# A minibinder against 4-carboxymuconolactone decarboxylase

The binder covers a patch of bacterial 4-carboxymuconolactone decarboxylase made of helices, a short connecting loop and the end of the chain. Charged side chains lie there beside small nonpolar ones and exposed backbone.

Target sequence: MPQDRYATGLARLREIDGEAGERVVASLADIAPDFARYLIEFPFGDIYSRPGLDLRSREIAVVAALTALGNAAPQLKVHIRGALNVGVSRDEIVETIMQMAVYAGFPAALNGLFAAREVFGEDAVAAS

Starting binder, 94 residues: SFVKKTVKVIKELSKKDAREFVKEAIEMVKEKLKNFKGTRRKLVKEFKEIMKMIDSGKISEKELAKLIAKLTDYRAALLALAKLVKKFRKKLAQ

A model of the two together, with the target as the first chain:
Amino acid sequence: MPQDRYATGLARLREIDGEAGERVVASLADIAPDFARYLIEFPFGDIYSRPGLDLRSREIAVVAALTALGNAAPQLKVHIRGALNVGVSRDEIVETIMQMAVYAGFPAALNGLFAAREVFGEDAVAAS
Amino acid sequence: SFVKKTVKVIKELSKKDAREFVKEAIEMVKEKLKNFKGTRRKLVKEFKEIMKMIDSGKISEKELAKLIAKLTDYRAALLALAKLVKKFRKKLAQ
């Protein structure tokens, strides 16, 4: 029986973003079902499941990368939520994004901070 | 603010119920972060500081607010506290 990279990837993705795997499968089912499988198997089944870096550190790294890239705000917010779910604090997320002003400039860092503010606002509403 | 609301609830509870509040918060955080031991340990330590304050019988509002603020920086603790604030406010109203 082949190693079930898909099942491993779904389990890893659930730790990060709950039902995101199911949403990705559903959202791509009619146009790119194989891409949905690749998104689960390779990033989460393979890369994120390697033992050399824990999920907390991986989520910090992806928040930094997407902030610096600057053109993926929806995916940045997904990973800010993912970072919170795996035990990264709001303060650590802000520090990560601010650091990107050094490497990607103030506009990218500001947009990252505004994305974080939106995600943090979701939790404030839930706590009210 | 949520920090102020949480502090108020803990101060208004009996010593027994305040201890139960914190005990339940610890259990919720342990389950939510069962796979993330470093953060789990950090948050449990902070909740135990609150427990020590309750056990001493001397609750500093300022110090309790600082501990609650640090905890609410973490999603797991924020959501646990939100649930428990609602639960124990109902208990206080009875």

All structures and binding effects described here come from computation, and none from laboratory measurement. Each trial makes substitutions in the baseline, the best binder so far, and is compared with it.

## Trial 1: F2->H, N35->F, K86->S

Binder F2 rests on target A127, binder loop residue N35 hydrogen-bonds to target E15, and binder K86 grazes target S128. Predicted binding after these substitutions is sharply reduced. The variant has no reliable placement on the target. Phenylalanine cannot make the bond to E15, which may contribute.

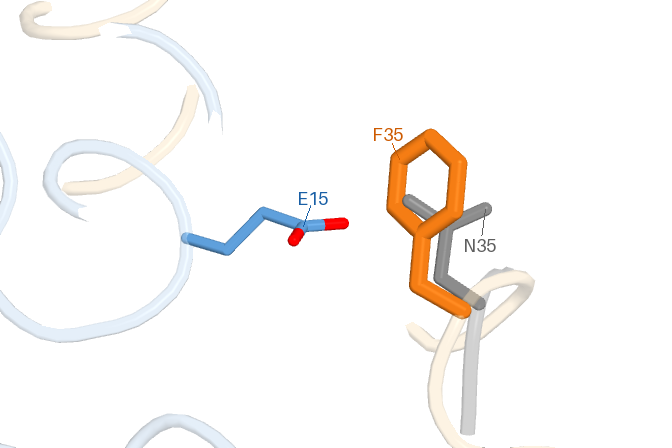
N35->F beside target E15, overlaid on the baseline pose, with the old side chain gray, the new one orange and the target blue. Only one of the repeated predictions is pictured each time, with dashes for its possible hydrogen bonds; the discussion ignores those that don't recur across predictions.

## Trial 2: F2->M, L33->M, F36->W

Binder F2 lies against target A127, L33 in binder helix 2 brushes target N85 and G87, and binder loop residue F36 covers target L55 and V86. This variant is predicted to bind about as tightly as the baseline, which stands. Both methionines keep the old contacts. The tryptophan also reaches target E15, but binder N35 loses its hydrogen bond there, so gain and loss may cancel.

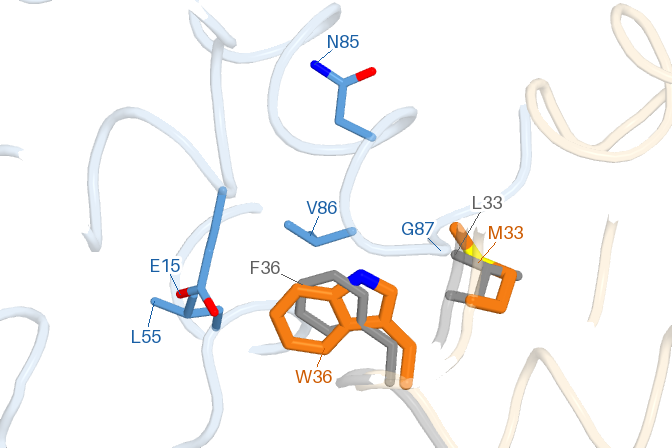
F36->W and L33->M with target E15, L55, N85, V86 and G87.

## Trial 3: N35->D, F36->L, T72->V

Binder N35 bonds to target E15, binder F36 covers target L55 and V86, and T72 in binder helix 4 skims target R90. This variant is expected to bind far less tightly than the baseline. No dependable complex emerges. One plausible cause is repulsion between the new aspartate and E15.

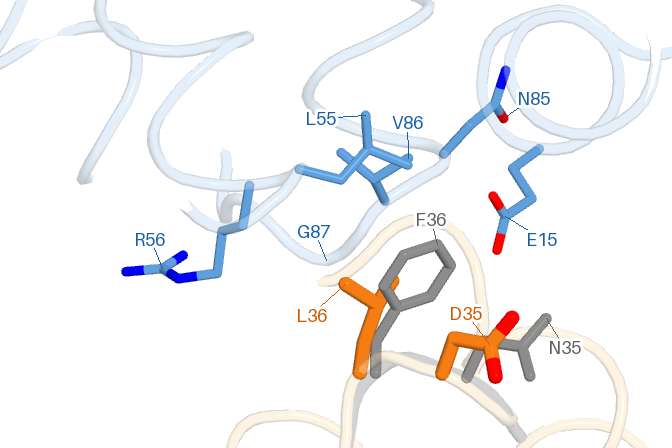
F36->L and N35->D near target E15, L55 and V86.

## Trial 4: F36->Q, T39->V, D73->N

Binder F36 covers target L55 and V86, and T39 in binder helix 3 bonds to the backbone of target G87. D73 in binder helix 4 lies along target S89, R90 and D91, forming a salt bridge with R90 but sitting near the like charge of D91. This binder is computed to bind more strongly and becomes the baseline.

Binder N73 gives up the salt bridge and a bond to target S89, but adds hydrogen bonds to target D91 and the R90 backbone. Binder Q36 and V39 rest on target V86 and G87 respectively, and binder N35 now also leans on target E15. Turning a repulsion into a hydrogen bond probably helps, although no substitution is tested alone.

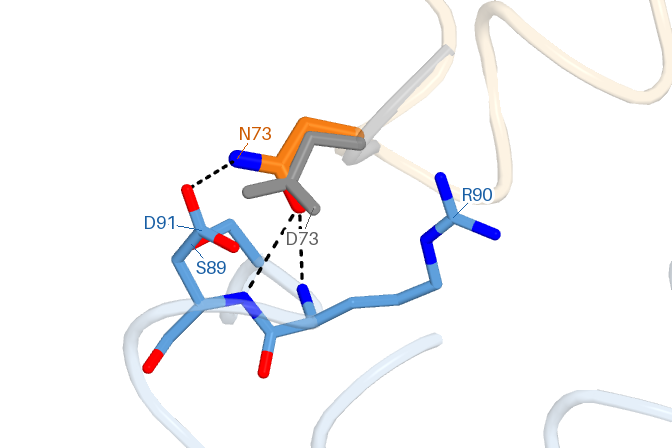
D73->N with target S89, R90 and D91.

## Trial 5: F2->L, Q36->E, R75->L

Binder F2 and Q36 touch target A127 and V86. R75 in binder helix 5 lies on target L84, hydrogen-bonds to target N85 and forms a salt bridge with target D123. Modelled engagement of the target wanes greatly. Binder L75 retains only packing, binder L2 loosens, and binder N73 loses contacts with target S89 and R90, while binder E36 stays on target V86. The missing arginine interactions are a likely cause.

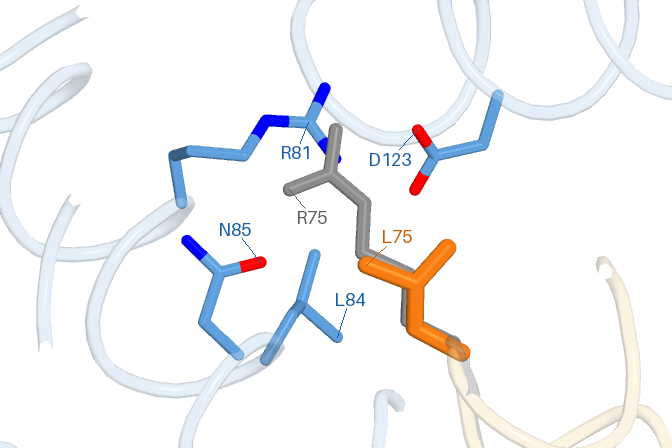
R75->L with target R81, L84, N85 and D123.

## Trial 6: F2->L, R75->E, K86->Y

Binder F2 meets target A127, binder R75 pairs with target D123, and binder K86 in this baseline bonds to the backbone of target S128. Predicted binding falls steeply, with no trustworthy pose. Glutamate would face D123 with a like charge, though the other substitutions may also cost something.

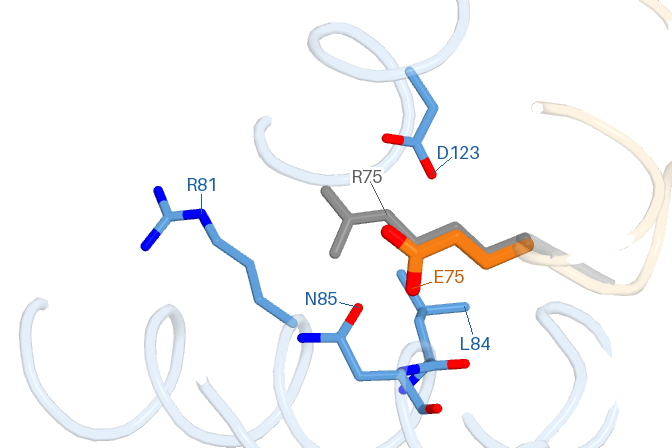
R75->E overlaid on the baseline pose, with target R81, L84, N85 and D123.

## Trial 7: K5->R, L79->M, K86->R

K5 in binder helix 1 grazes target S128. In binder helix 5, L79 brushes target A126 and K86 bonds to the target S128 backbone. The variant is predicted to bind more tightly than the baseline and replaces it.

Binder M79 settles against target D123 and A126, binder R86 keeps the backbone bond, and binder R5 remains peripheral. Binder R75 trades its packing against D123 for a bond to the target R81 backbone, keeping the salt bridge. Methionine's longer, flexible chain may seat the helix better, but its share cannot be separated from that of the new arginines.

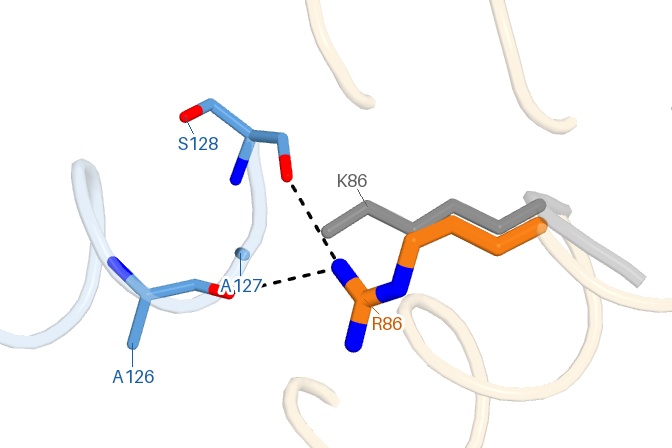
K86->R with target A126, A127 and S128.

## Trial 8: F2->L, N73->L, R75->Y

Binder F2 now only skims target A127. Binder N73 bonds to target R90 and D91, and binder R75 to target R81, N85 and D123. This variant is expected to bind much less tightly than the baseline, and its position is uncertain. Leucine has no side-chain hydrogen bonding and tyrosine no positive charge, so both polar networks probably suffer.

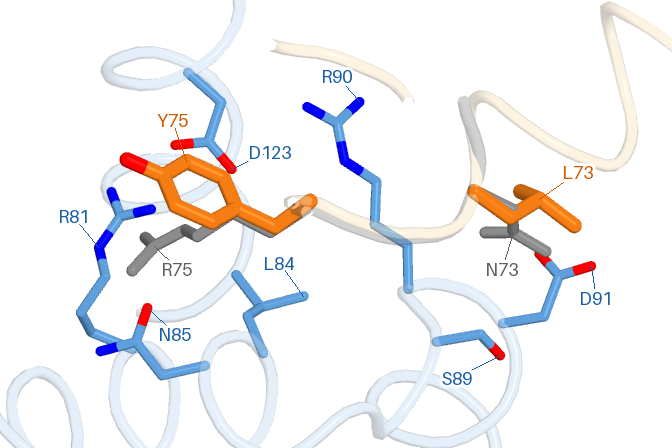
R75->Y and N73->L near target N85, R90, D91 and D123.

## Trial 9: F2->Y, R5->F, M79->L

Binder F2 and R5 lightly touch the target's chain end, while binder M79 rests on target D123 and A126. This binder is computed to bind more weakly than the baseline. Neither new aromatic holds a steady contact, and the leucine scarcely reaches methionine's partners. Binder R75 returns to packing against D123 and loses its bond to target R81. This reversal supports a role for methionine without isolating it.

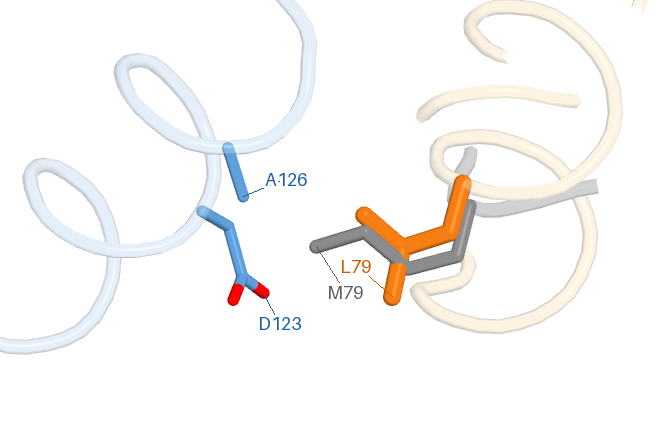
M79->L with target D123 and A126.

## Trial 10: F2->Y, L33->M, A82->R

Binder F2 skims target A127, binder L33 brushes target N85 to G87, and A82 in binder helix 5 sits on target A127. Modelled engagement drops markedly. Binder Y2 packs against target A127, binder M33 against target G87, and binder R82 against target A126 and A127. Yet binder R75, L78 and M79 lose contacts with target R81, A127 and A126 respectively. The bulky arginine may wedge helix 5 out of place.

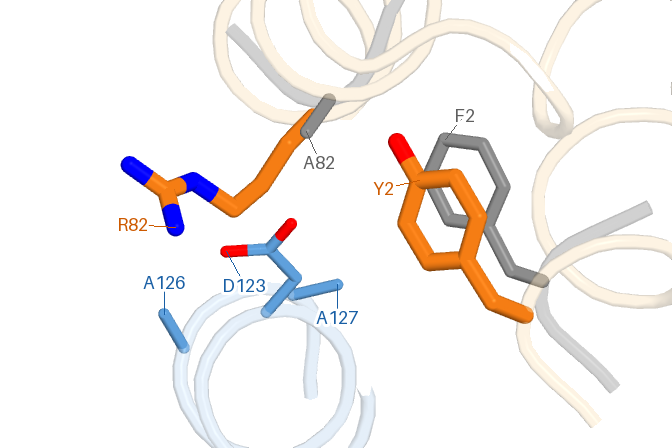
A82->R and F2->Y with target D123, A126 and A127.

## Trial 11: F2->K, K32->I, N35->Y

Binder F2 and K32 graze target A127 and N85, while binder N35 both bonds to and leans on target E15. Predicted binding is greatly reduced, and no convincing arrangement is found. As in trial 1, an aromatic ring may be a poor stand-in for the small amide, though both trials also change binder F2.

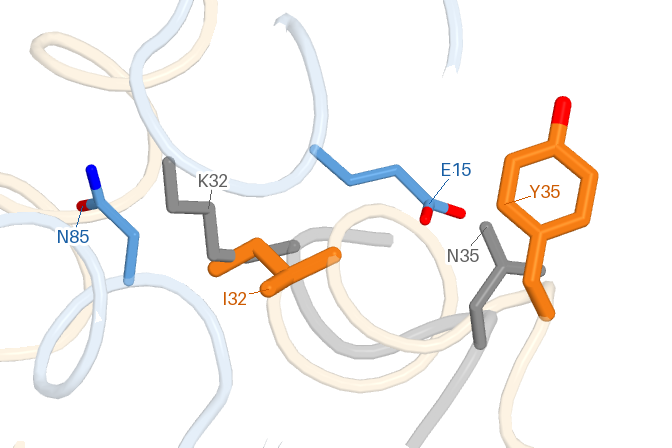
N35->Y and K32->I overlaid on the baseline pose, with target E15 and N85.

## Trial 12: Q36->N, T72->V, R86->K

Binder Q36 rests on target V86, binder T72 skims target R90, and binder R86 bonds to the target S128 backbone. The variant is predicted to bind less tightly than the baseline. The asparagine now bonds to the V86 backbone in place of packing, the valine and lysine preserve the old contacts, and binder R75 loses its bond to target R81. These small shifts do not clearly explain the decline.

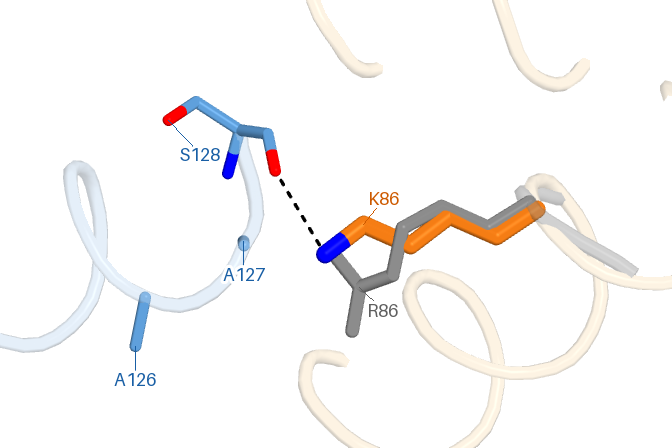
R86->K with target A126, A127 and S128.

## Trial 13: L33->F, Q36->N, L78->V

Binder L33 brushes target N85 to G87, binder Q36 meets target V86, and L78 in binder helix 5 spans target D123 and A127. This variant is expected to hold the target far less tightly. The phenylalanine settles on V86 and G87, but the asparagine and valine make only glancing contacts. Binder R75 and M79 also lose contacts with target R81 and A126. The shorter side chains probably leave gaps that the added ring cannot offset.

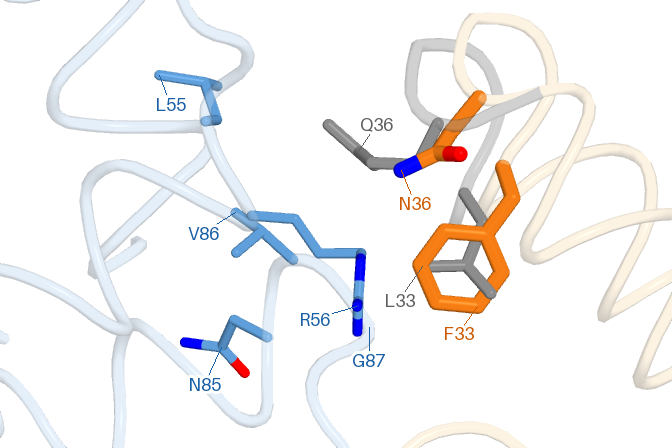
L33->F and Q36->N near target R56, V86 and G87.

## Trial 14: Y74->D, R75->M, L78->I

Binder loop residue Y74 covers target G87 and S89, binder R75 bonds to target R81, N85 and D123, and binder L78 spans target D123 and A127. This binder is computed to bind much more weakly, without a reliable pose. Losing both the ring and the charged guanidinium group plausibly undermines the middle of the interface.

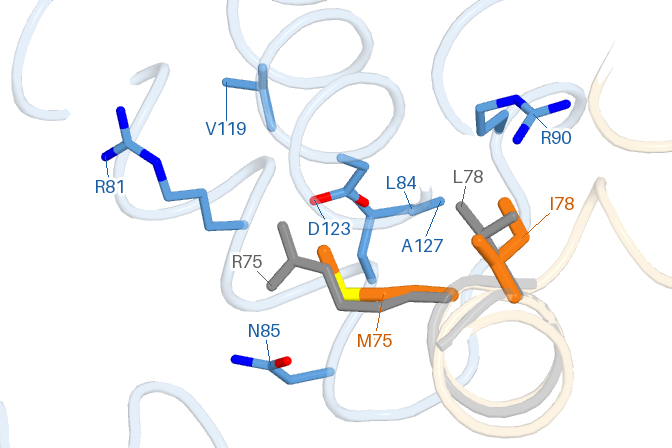
R75->M and L78->I overlaid on the baseline pose, near target L84, N85, D123 and A127.

## Trial 15: R5->K, N73->E, R75->G

Binder R5 grazes target A127 and S128, binder N73 bonds to target R90 and D91, and binder R75 pairs with target D123. Modelled engagement weakens severely, leaving the new contacts unknown. Glutamate would restore negative charge beside D91, and glycine removes the arginine side chain altogether, so either could be responsible.

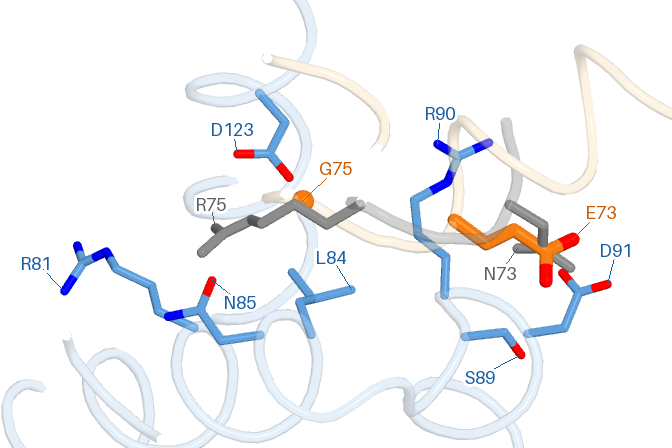
R75->G and N73->E overlaid on the baseline pose, near target N85, R90, D91 and D123.

## Trial 16: R75->E, L78->F, M79->Y

Binder R75, L78 and M79 all meet target D123, with the latter two extending to target A127 and A126. Predicted binding is again far lower, and the binder cannot be placed with confidence. Charge reversal beside D123 and crowding by the rings are both reasonable explanations.

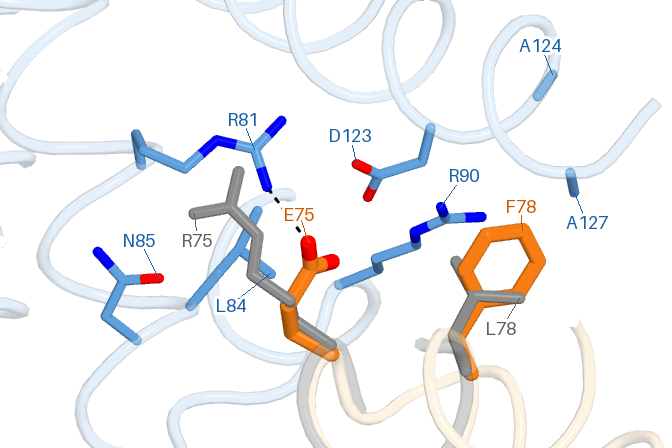
R75->E and L78->F overlaid on the baseline pose, near target L84, N85, D123 and A127.

## The resulting design and the target's preferences

The best design comes from trial 7 and carries K5->R, F36->Q, T39->V, D73->N, L79->M and K86->R. It is predicted to bind far better than the starting binder, and its interface is modelled with confidence.

Final sequence: SFVKRTVKVIKELSKKDAREFVKEAIEMVKEKLKNQKGVRRKLVKEFKEIMKMIDSGKISEKELAKLIAKLTNYRAALMALAKLVRKFRKKLAQ

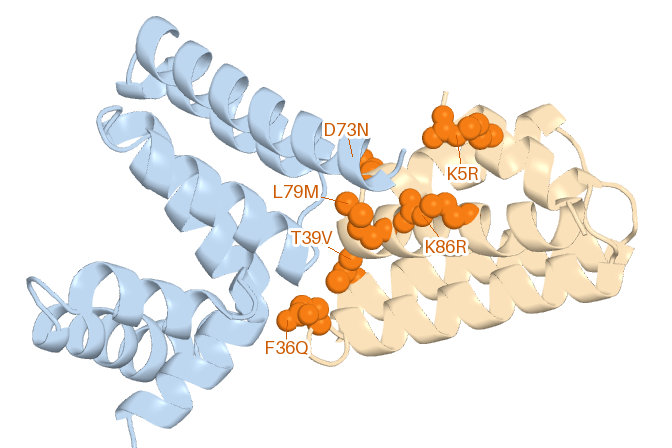
The final complex, with the target pale blue, the binder pale orange and side chains that differ from the start as orange spheres.

The predictions favor a binder anchored by polar side chains: a neutral amide at 73 for target R90 and D91, arginine at 75 for target R81, N85 and D123, and asparagine at 35 for target E15. Around these, binder Q36, V39 and Y74 cover target V86, G87 and S89. Along helix 5, the favored set is leucine at 78, methionine at 79 and a small alanine at 82, fitted to target D123, A126 and A127, with arginine at 86 bonding to the target S128 backbone.

The predictions disfavor acidic side chains facing target E15, D91 or D123, every tested replacement of binder R75 or L78, aromatic rings at binder position 35, and bulk at 82. Added contacts at the edge do not appear to repay lost ones along helix 5. Because substitutions always come in groups here, each preference for a single position remains an inference.